The starting design was an antibody Fv set against a carrier domain-containing protein from Paenibacillus.

The target sequence: MTNSTDQALFQTVREAVVTVMKRNVELNENTKLSDEGLDSITTVRLLVQLEKKLSIQFREEDLTLDNFVTISSIMAMLGKYGVTA

The starting heavy chain (HC) and light chain (LC): VH: EVQLQESGPSLVKPSQTLSLTCSVTGDLKRILVLSWIRKFPGNKLEYMGYIELGGKTNYHPSLKSRISITRDTSKNQYYLQLNSVTTEDTATYYCARLAMDYWGQGTSVTVSS VL: DIVLTQSPATLSVTPGDSVSLSCRASQSVGDALHWYQQKSHESPRLLIKYTDLLLSGIPSRFSGSGSGTDFTLSINSVETEDFGMYFCQQIYSNAFTFGGGTKLEIK

Modelled complex:
């Protein structure tokens, strides 16, 4: 149950990242997203994609670059929102 | 909490440069993309451009030859310069953060002889 | 360039009426369309993200729909606090274009 929920959330986040990056990239939980080209404008688009896909609204305190270093970082932040994929 | 406030002259003469400041209260690291928007008489909004955290900019094509958006992180300030203004640049100017719905109060600028 | 055309330009209603405001894009923007409200002497306020995602704190009488080129903001049972300007914005491209606006005013 928990493992399938984590895998579903990982796939949702990975798909959102691939969508905003607009290229086919191999990503695992620990890939440093800035090395793959995630910049500030793509991060803004990623935020909105995640809000839509997950039906959440990010709190001000979570809108820091530290939360968007890796997919693992994003998933940890999303845990505060009680998110299930 | 992040707060945004515009400041600058309320009156500028044609052919001069309009210079505005957006002052940020709060953690500057939470400003992922800072935008300038203006509202013309008649309630029409125009997205003018943005600056990213790393300093990269993007400008509305019609303004590209005259606009500059910059920042000074040591002062928590962002700047708009618009060169060679005409009366058509008369507007209320806003700074805003795109990631969240934070807009400054706006500053009214009249371009007139 | 993506052009957003809002209609009607002005909509005069009595409190309690239900209304729909139109935004049409000159090319597809997918679902990448935001709605804003601006009351007199205030800054714009974001109401709806990405066509239909209502922001926390916005009354449930507001809703959004559409896709591609046709989008609608609906207000069920307009209240006196709802009068003002309404703008759509596309975020599909980096131009972040606004529509021309609809003024909602008391009849």
């Amino acid at each position: 149950m928990t493992n399938s929920t984590d895998q579903a959330l990982f796939q949702t986040v990975r798909e959102a990242v691939v969508t905003v990056m607009k290229r086919n990239v191999e990503l695992n939980e620990n890939t440093k997203l800035s090395d793959e080209g995630l910049d500030s404008i793509t991060t803004v688009r990623l935020l909105v994609q995640l809000e839509k896909k997950l039906s959440i609204q990010f709190r001000e305190e979570d809108l820091t670059l530290d939360n968007f270093v890796t997919i693992s970082s994003i998933m940890a932040m999303l845990g505060k929102y009680g998110v299930t994929a | 909490e992040v707060q945004l406030q515009e400041s600058g002259p309320s009156l500028v003469k044609p052919s001069q440069t309009l210079s505005l400041t957006c002052s940020v209260t709060g953690d500057l690291k939470r400003i992922l993309v800072l935008s300038w928007i203006r509202k013309f008489p008649g309630n029409k909004l125009e997205y003018m451009g943005y600056i990213e955290l790393g300093g990269k900019t993007n400008y509305h094509p019609s303004l590209k030859s005259r606009i500059s958006i910059t920042r000074d992180t040591s002062k928590n300030q962002y700047y708009l310069q618009l060169n060679s203004v005409t009366t058509e640049d008369t507007a209320t100017y806003y700074c805003a953060r795109l990631a969240m719905d934070y807009w400054g109060q706006g500053t009214s600028v009249t371009v007139s002889s | 360039d993506i052009v957003l055309t809002q209609s009607p330009a002005t909509l005069s209603v009595t409190p309690g009426d239900s209304v729909s405001l139109s935004c049409r894009a000159s090319q597809s923007v997918g679902d990448a369309l935001h709605w804003y409200q601006q009351k007199s002497h205030e800054s714009p306020r974001l109401l709806i993200k990405y066509t239909d995602l209502l922001l926390s704190g916005i009354p449930s009488r507001f809703s959004g729909s559409g896709s591609g080129t046709d989008f609608t903001l609906s207000i069920n049972s307009v209240e006196t606090e709802d009068f003002g300007m309404y703008f759509c914005q596309q975020i599909y491209s980096n131009a972040f274009t606004f529509g021309g606006g609809t003024k909602l005013e008391i009849k």

Numbering runs sequentially along each chain, and residues without an HC or LC label are the target's. Every structure and outcome here was computed, and none was measured.

The antibody lay along the target helix spanning S40 to K52. HC L32, HC V33 and HC Y50 covered a largely nonpolar patch formed by I41, T43, V44 and L65, while HC R97 paired with E60. At the helix's other end, LC K49 formed a salt bridge with E51, and LC D31 and LC D52 both paired with K52.

The first candidate combined HC E52→Q and HC L53→I, and predicted binding was improved. The glutamate had sat close to D39, one negative charge beside another. Glutamine removed that charge, kept a hydrogen bond to the S40 backbone, and added bonds to the S40 side chain and I41 backbone. Isoleucine rested on L65, as leucine had. Relief of repulsion seemed the likelier cause, though neither swap was tested alone. Both entered the working design.

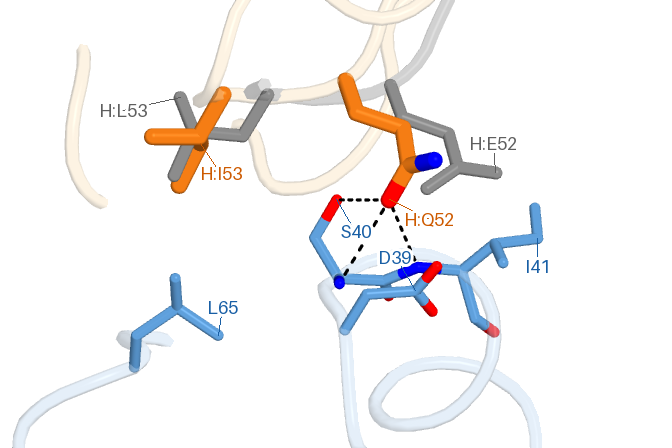
HC E52→Q and HC L53→I are shown near D39, S40, I41 and L65, with old side chains in gray, new ones in orange and target residues in blue. Only one of the repeated predictions is pictured each time, with dashes for its possible hydrogen bonds; the text counts only contacts that most of the models share.

HC L32→D, in the first heavy-chain loop, gave a predicted loss. Leucine had nestled against T43, V44, T64 and L65, with a backbone hydrogen bond to S40. Aspartate only grazed S40. A short, charged side chain prefers water and was probably a poor substitute on this greasy surface, so the leucine stayed.

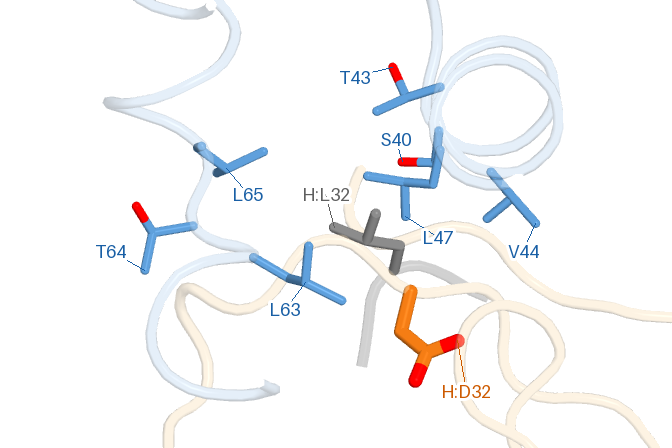
HC L32→D is shown with S40, T43, V44, T64 and L65.

With LC L53→T, LC L54→Y and LC N94→F, predicted affinity decreased sharply. The smaller threonine gave up the leucine's contact with E51. Tyrosine preserved a backbone hydrogen bond to Q57, but phenylalanine lost the asparagine's bond to R45 and found no lasting partner. Either loss could have contributed, and all three swaps were dropped.

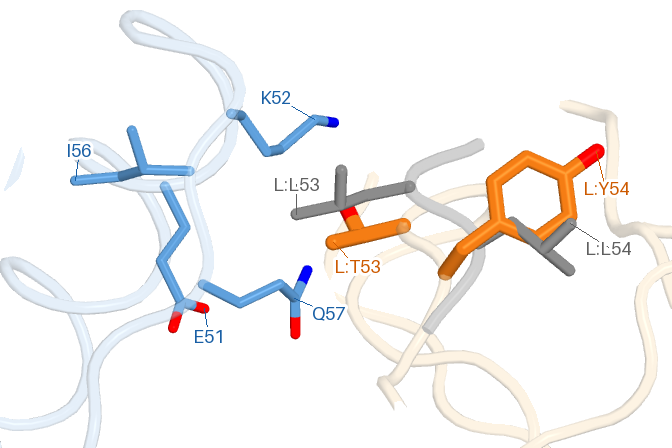
LC L53→T and LC L54→Y appear beside E51, K52 and Q57.

The next candidate carried HC L32→V, HC Y102→W and LC Y50→D, and the predicted loss was large. Valine, nonpolar but shorter than leucine, made no steady contact, suggesting that reach mattered here too. Tryptophan still lay against E60 but lost the tyrosine's hydrogen bond to it. Aspartate touched V48 and K52 without the former backbone bond to K52. The working design stood.

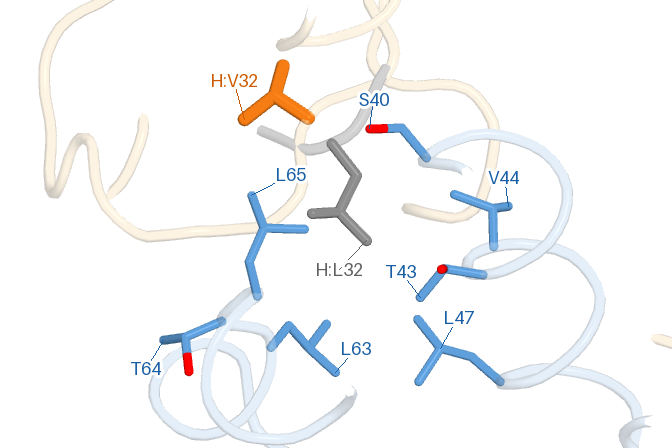
HC L32→V is shown among T43, V44, T64 and L65.

HC M100→Y, LC G30→E and LC L55→A together brought a predicted gain. In the third heavy-chain loop, methionine had contacted only L63. Tyrosine spread across L47, V48, E51 and L63 and hydrogen-bonded to E51, a natural fit for a ring that covers nonpolar surface and ends in a hydroxyl. The new glutamate only brushed K22, and alanine stayed as marginal to Q57 as leucine had been. The contacts pointed to the tyrosine without isolating it, and all three swaps were kept.

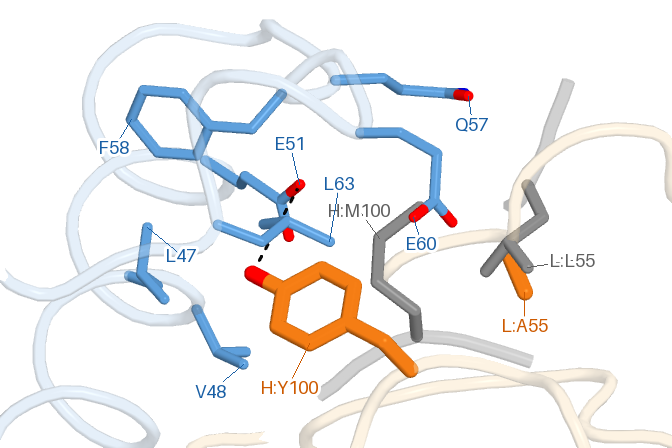
HC M100→Y and LC L55→A are drawn with L47, V48, E51, Q57 and L63.

After HC L32→G, HC Y100→G and LC D52→E, predicted binding was greatly reduced. The glycines removed two broadly packed side chains, leaving faint contact with S40 and V44 at the first site and nothing steady at the second. Glutamate kept the aspartate's charge yet lost the salt bridge to K52, so charge alone did not secure that pairing. None was retained.

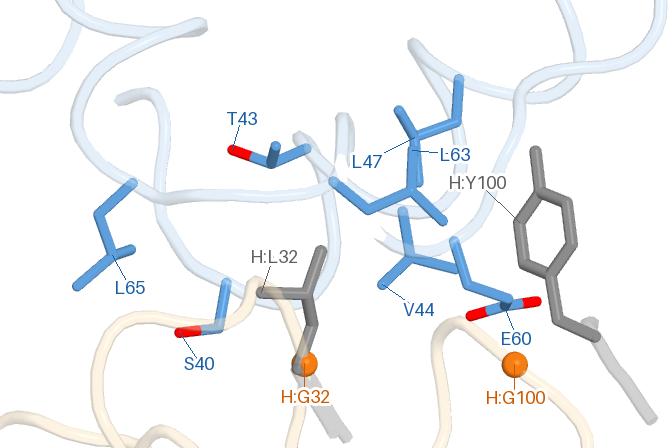
HC L32→G and HC Y100→G are shown with S40, V44, L47 and L63.

Pairing HC V33→L with HC Q52→T produced a large predicted loss. Leucine added S40 and V44 to the valine's contact with I41, although neighboring HC L32 slipped off T43. Threonine lay against S40 with none of the glutamine's hydrogen bonds to D39, S40 and I41. It may have been too short to reach them, or the leucine may have crowded the site. The pair was set aside.

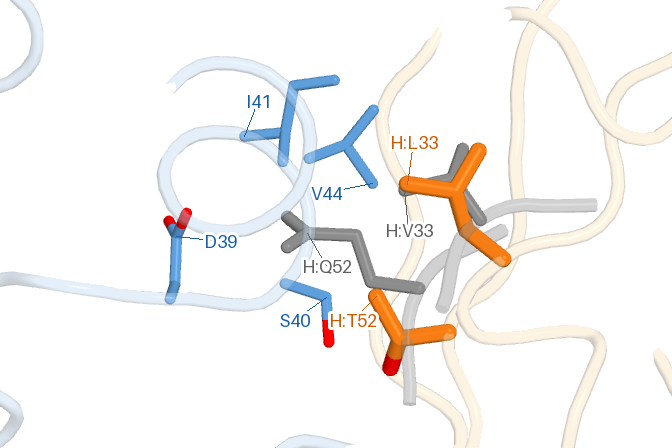
HC V33→L and HC Q52→T appear with D39, S40, I41 and V44.

For LC I91→S, in the third light-chain loop, predicted affinity increased. Isoleucine had made a backbone hydrogen bond to R45, whereas serine scarcely reached that residue. LC N94 also lost its bond to R45, and LC F96 its packing against I41. These contacts did not explain the gain. The serine joined the working design.

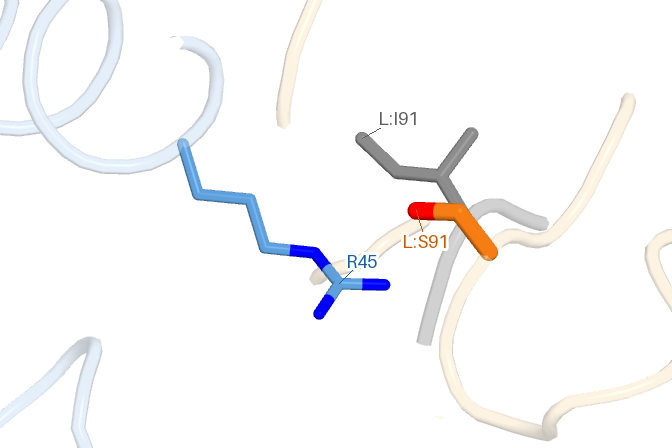
LC I91→S is shown beside R45.

A candidate with HC L32→F, HC I53→L and HC Y100→E showed a steep drop in predicted affinity. Phenylalanine only skimmed S40, so added bulk did not reproduce the leucine's fit. The restored leucine kept L65 but lost a backbone bond to S40. Glutamate abandoned the tyrosine's whole patch and lay against E60, plausibly a poor match for a site flanked by acidic E51 and E60. Nothing was carried forward.

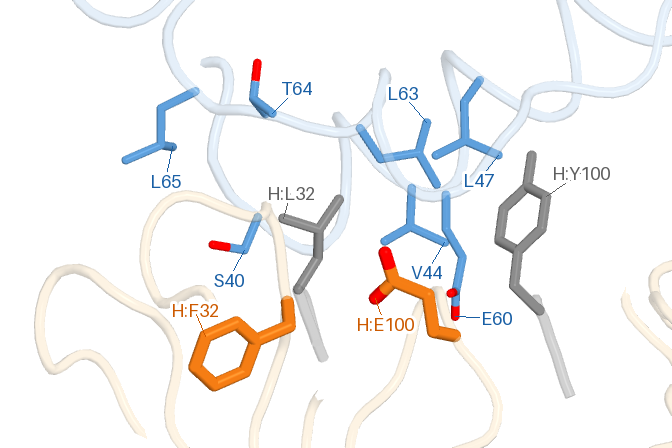
HC L32→F and HC Y100→E are drawn with S40, V44, L47, E60 and L63.

LC D31→K and LC K49→E led to a large predicted loss. The aspartate had paired with K52, and the lysine, a framework residue, with E51. Reversing both charges would set like against like at each site. The complex could not be modelled with confidence, so repulsion remained an inference, and the original charges stayed.

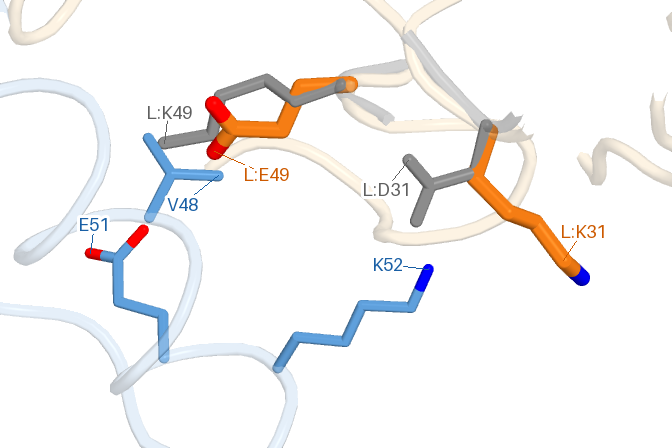
LC D31→K and LC K49→E, laid onto the earlier design's pose, are shown with V48, E51 and K52.

LC S56→V left predicted binding essentially unchanged. Serine had hardly touched Q57, while valine packed against it and LC L54 gained a backbone bond there. Extra contact at this polar edge apparently counted for little, and the serine remained.

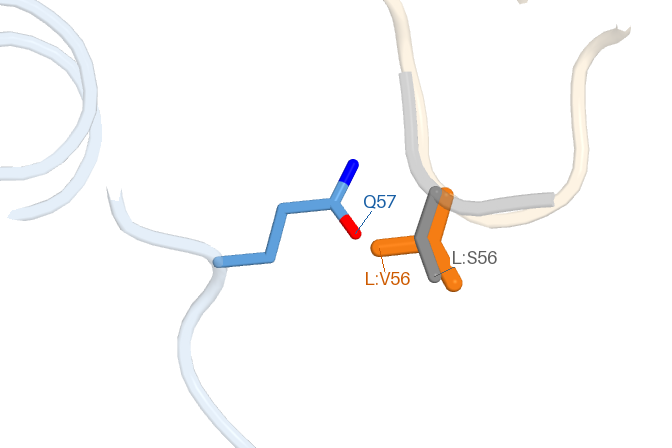
LC S56→V appears next to Q57.

With LC Y50→W, predicted affinity held about level. Tryptophan preserved the tyrosine's packing on V48 and backbone bond to K52, and also reached R45. Either aromatic ring seemed to serve, and the working design kept tyrosine.

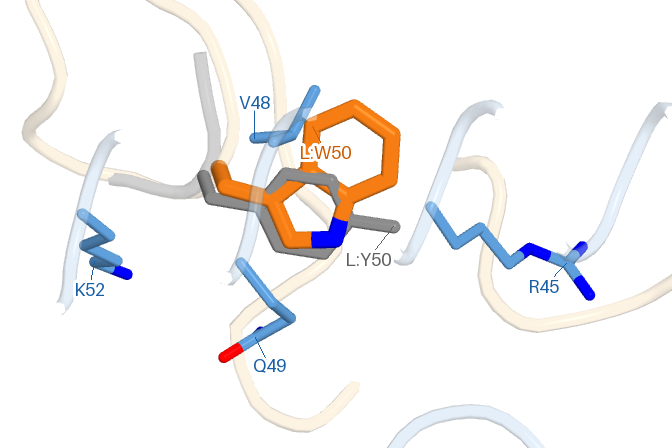
LC Y50→W is shown with R45, V48 and K52.

Predicted binding was reduced for HC R30→K, HC Y50→N and HC I53→H. Lysine kept the arginine's contact with E61 but traded E60 for T64. Asparagine withdrew from I41, which the tyrosine had covered, while histidine retained the isoleucine's contacts with S40 and L65. Uncovering nonpolar I41 was one plausible cost of this set, which was not adopted.

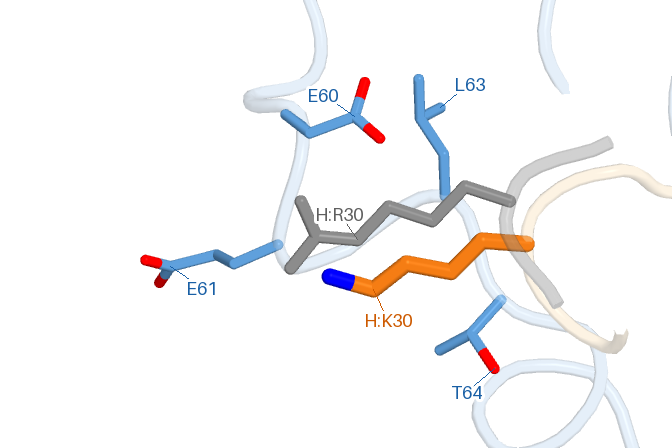
HC R30→K is drawn with E60, E61 and T64.

HC R30→F, HC A99→S and LC S56→T came with a large predicted loss. Phenylalanine touched E60, E61 and T64 but offered no positive charge to the two glutamates. Serine, like alanine, only grazed V44 and V48, yet adjacent HC Y100 lost its packing on L47 and V48. Threonine added a hydrogen bond to Q57. The lost charge or the disturbed tyrosine might have been responsible, and the swaps were discarded.

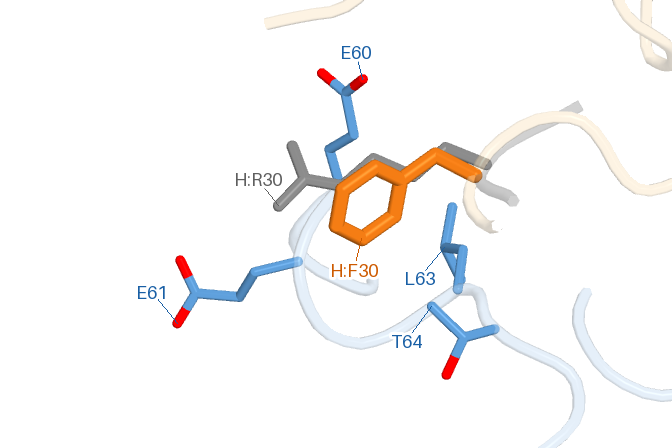
HC R30→F is shown with E60, E61 and T64.

For LC K49→Y, LC A55→T and LC F96→W, predicted affinity decreased. Tyrosine stayed on V48 but replaced the salt bridge to E51 with hydrogen bonds to E51 and Q57. Threonine remained peripheral, and tryptophan gained contact with I41. Giving up the charge pair may have outweighed these additions, though no swap was isolated. The working design stayed as it was.

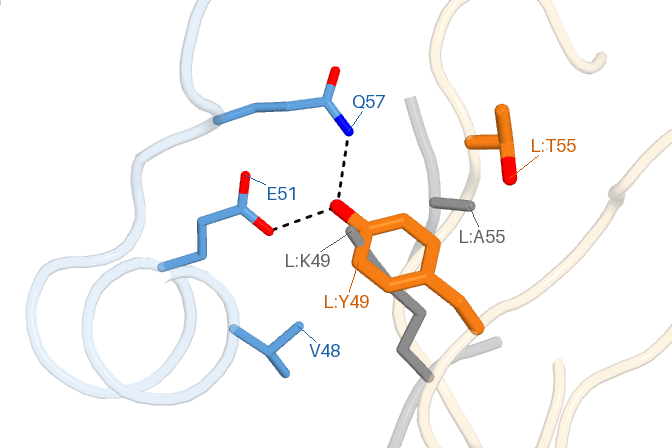
LC K49→Y and LC A55→T appear with V48, E51 and Q57.

The best design overall therefore carried HC E52→Q, HC L53→I, HC M100→Y, LC G30→E, LC L55→A and LC I91→S. Its interface was modelled with confidence, and its predicted binding was greatly improved over the start.

Its sequences: VH: EVQLQESGPSLVKPSQTLSLTCSVTGDLKRILVLSWIRKFPGNKLEYMGYIQIGGKTNYHPSLKSRISITRDTSKNQYYLQLNSVTTEDTATYYCARLAYDYWGQGTSVTVSS VL: DIVLTQSPATLSVTPGDSVSLSCRASQSVEDALHWYQQKSHESPRLLIKYTDLLASGIPSRFSGSGSGTDFTLSINSVETEDFGMYFCQQSYSNAFTFGGGTKLEIK

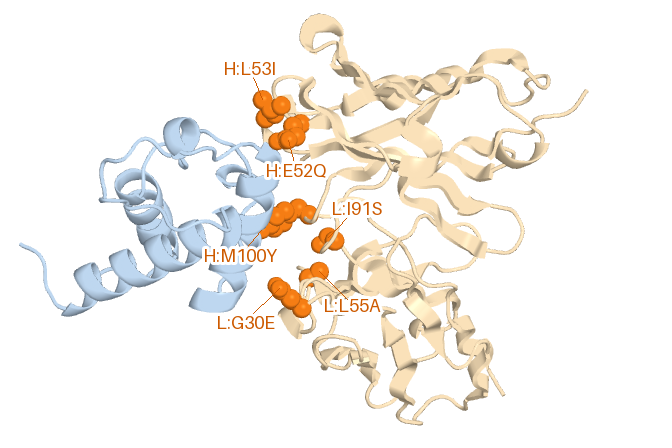
The whole final complex is shown with the target in pale blue, the binder in pale orange and the side chains that differ from the start as orange spheres.

Taken together, the predictions favored well-fitted nonpolar side chains bordered by matched polar ones. They favored leucine at HC 32 against T43, V44 and L65, tyrosine at HC 100 across L47, V48 and L63 with a bond to E51, and neutral, hydrogen-bonding glutamine at HC 52 beside D39 and S40. Around these they favored aromatic rings at HC 50 and LC 50, arginine at HC 30 near E60 and E61, lysine at LC 49 for E51, and aspartates at LC 31 and LC 52 for K52. Serine was preferred to isoleucine at LC 91, for reasons that remained unclear.

Much of this rested on combined swaps, but the predictions argued against shrinking, enlarging or charging HC L32, stripping the ring from HC Y100, and placing like charges face to face. They also gave little reason to chase extra contacts with Q57 or R45.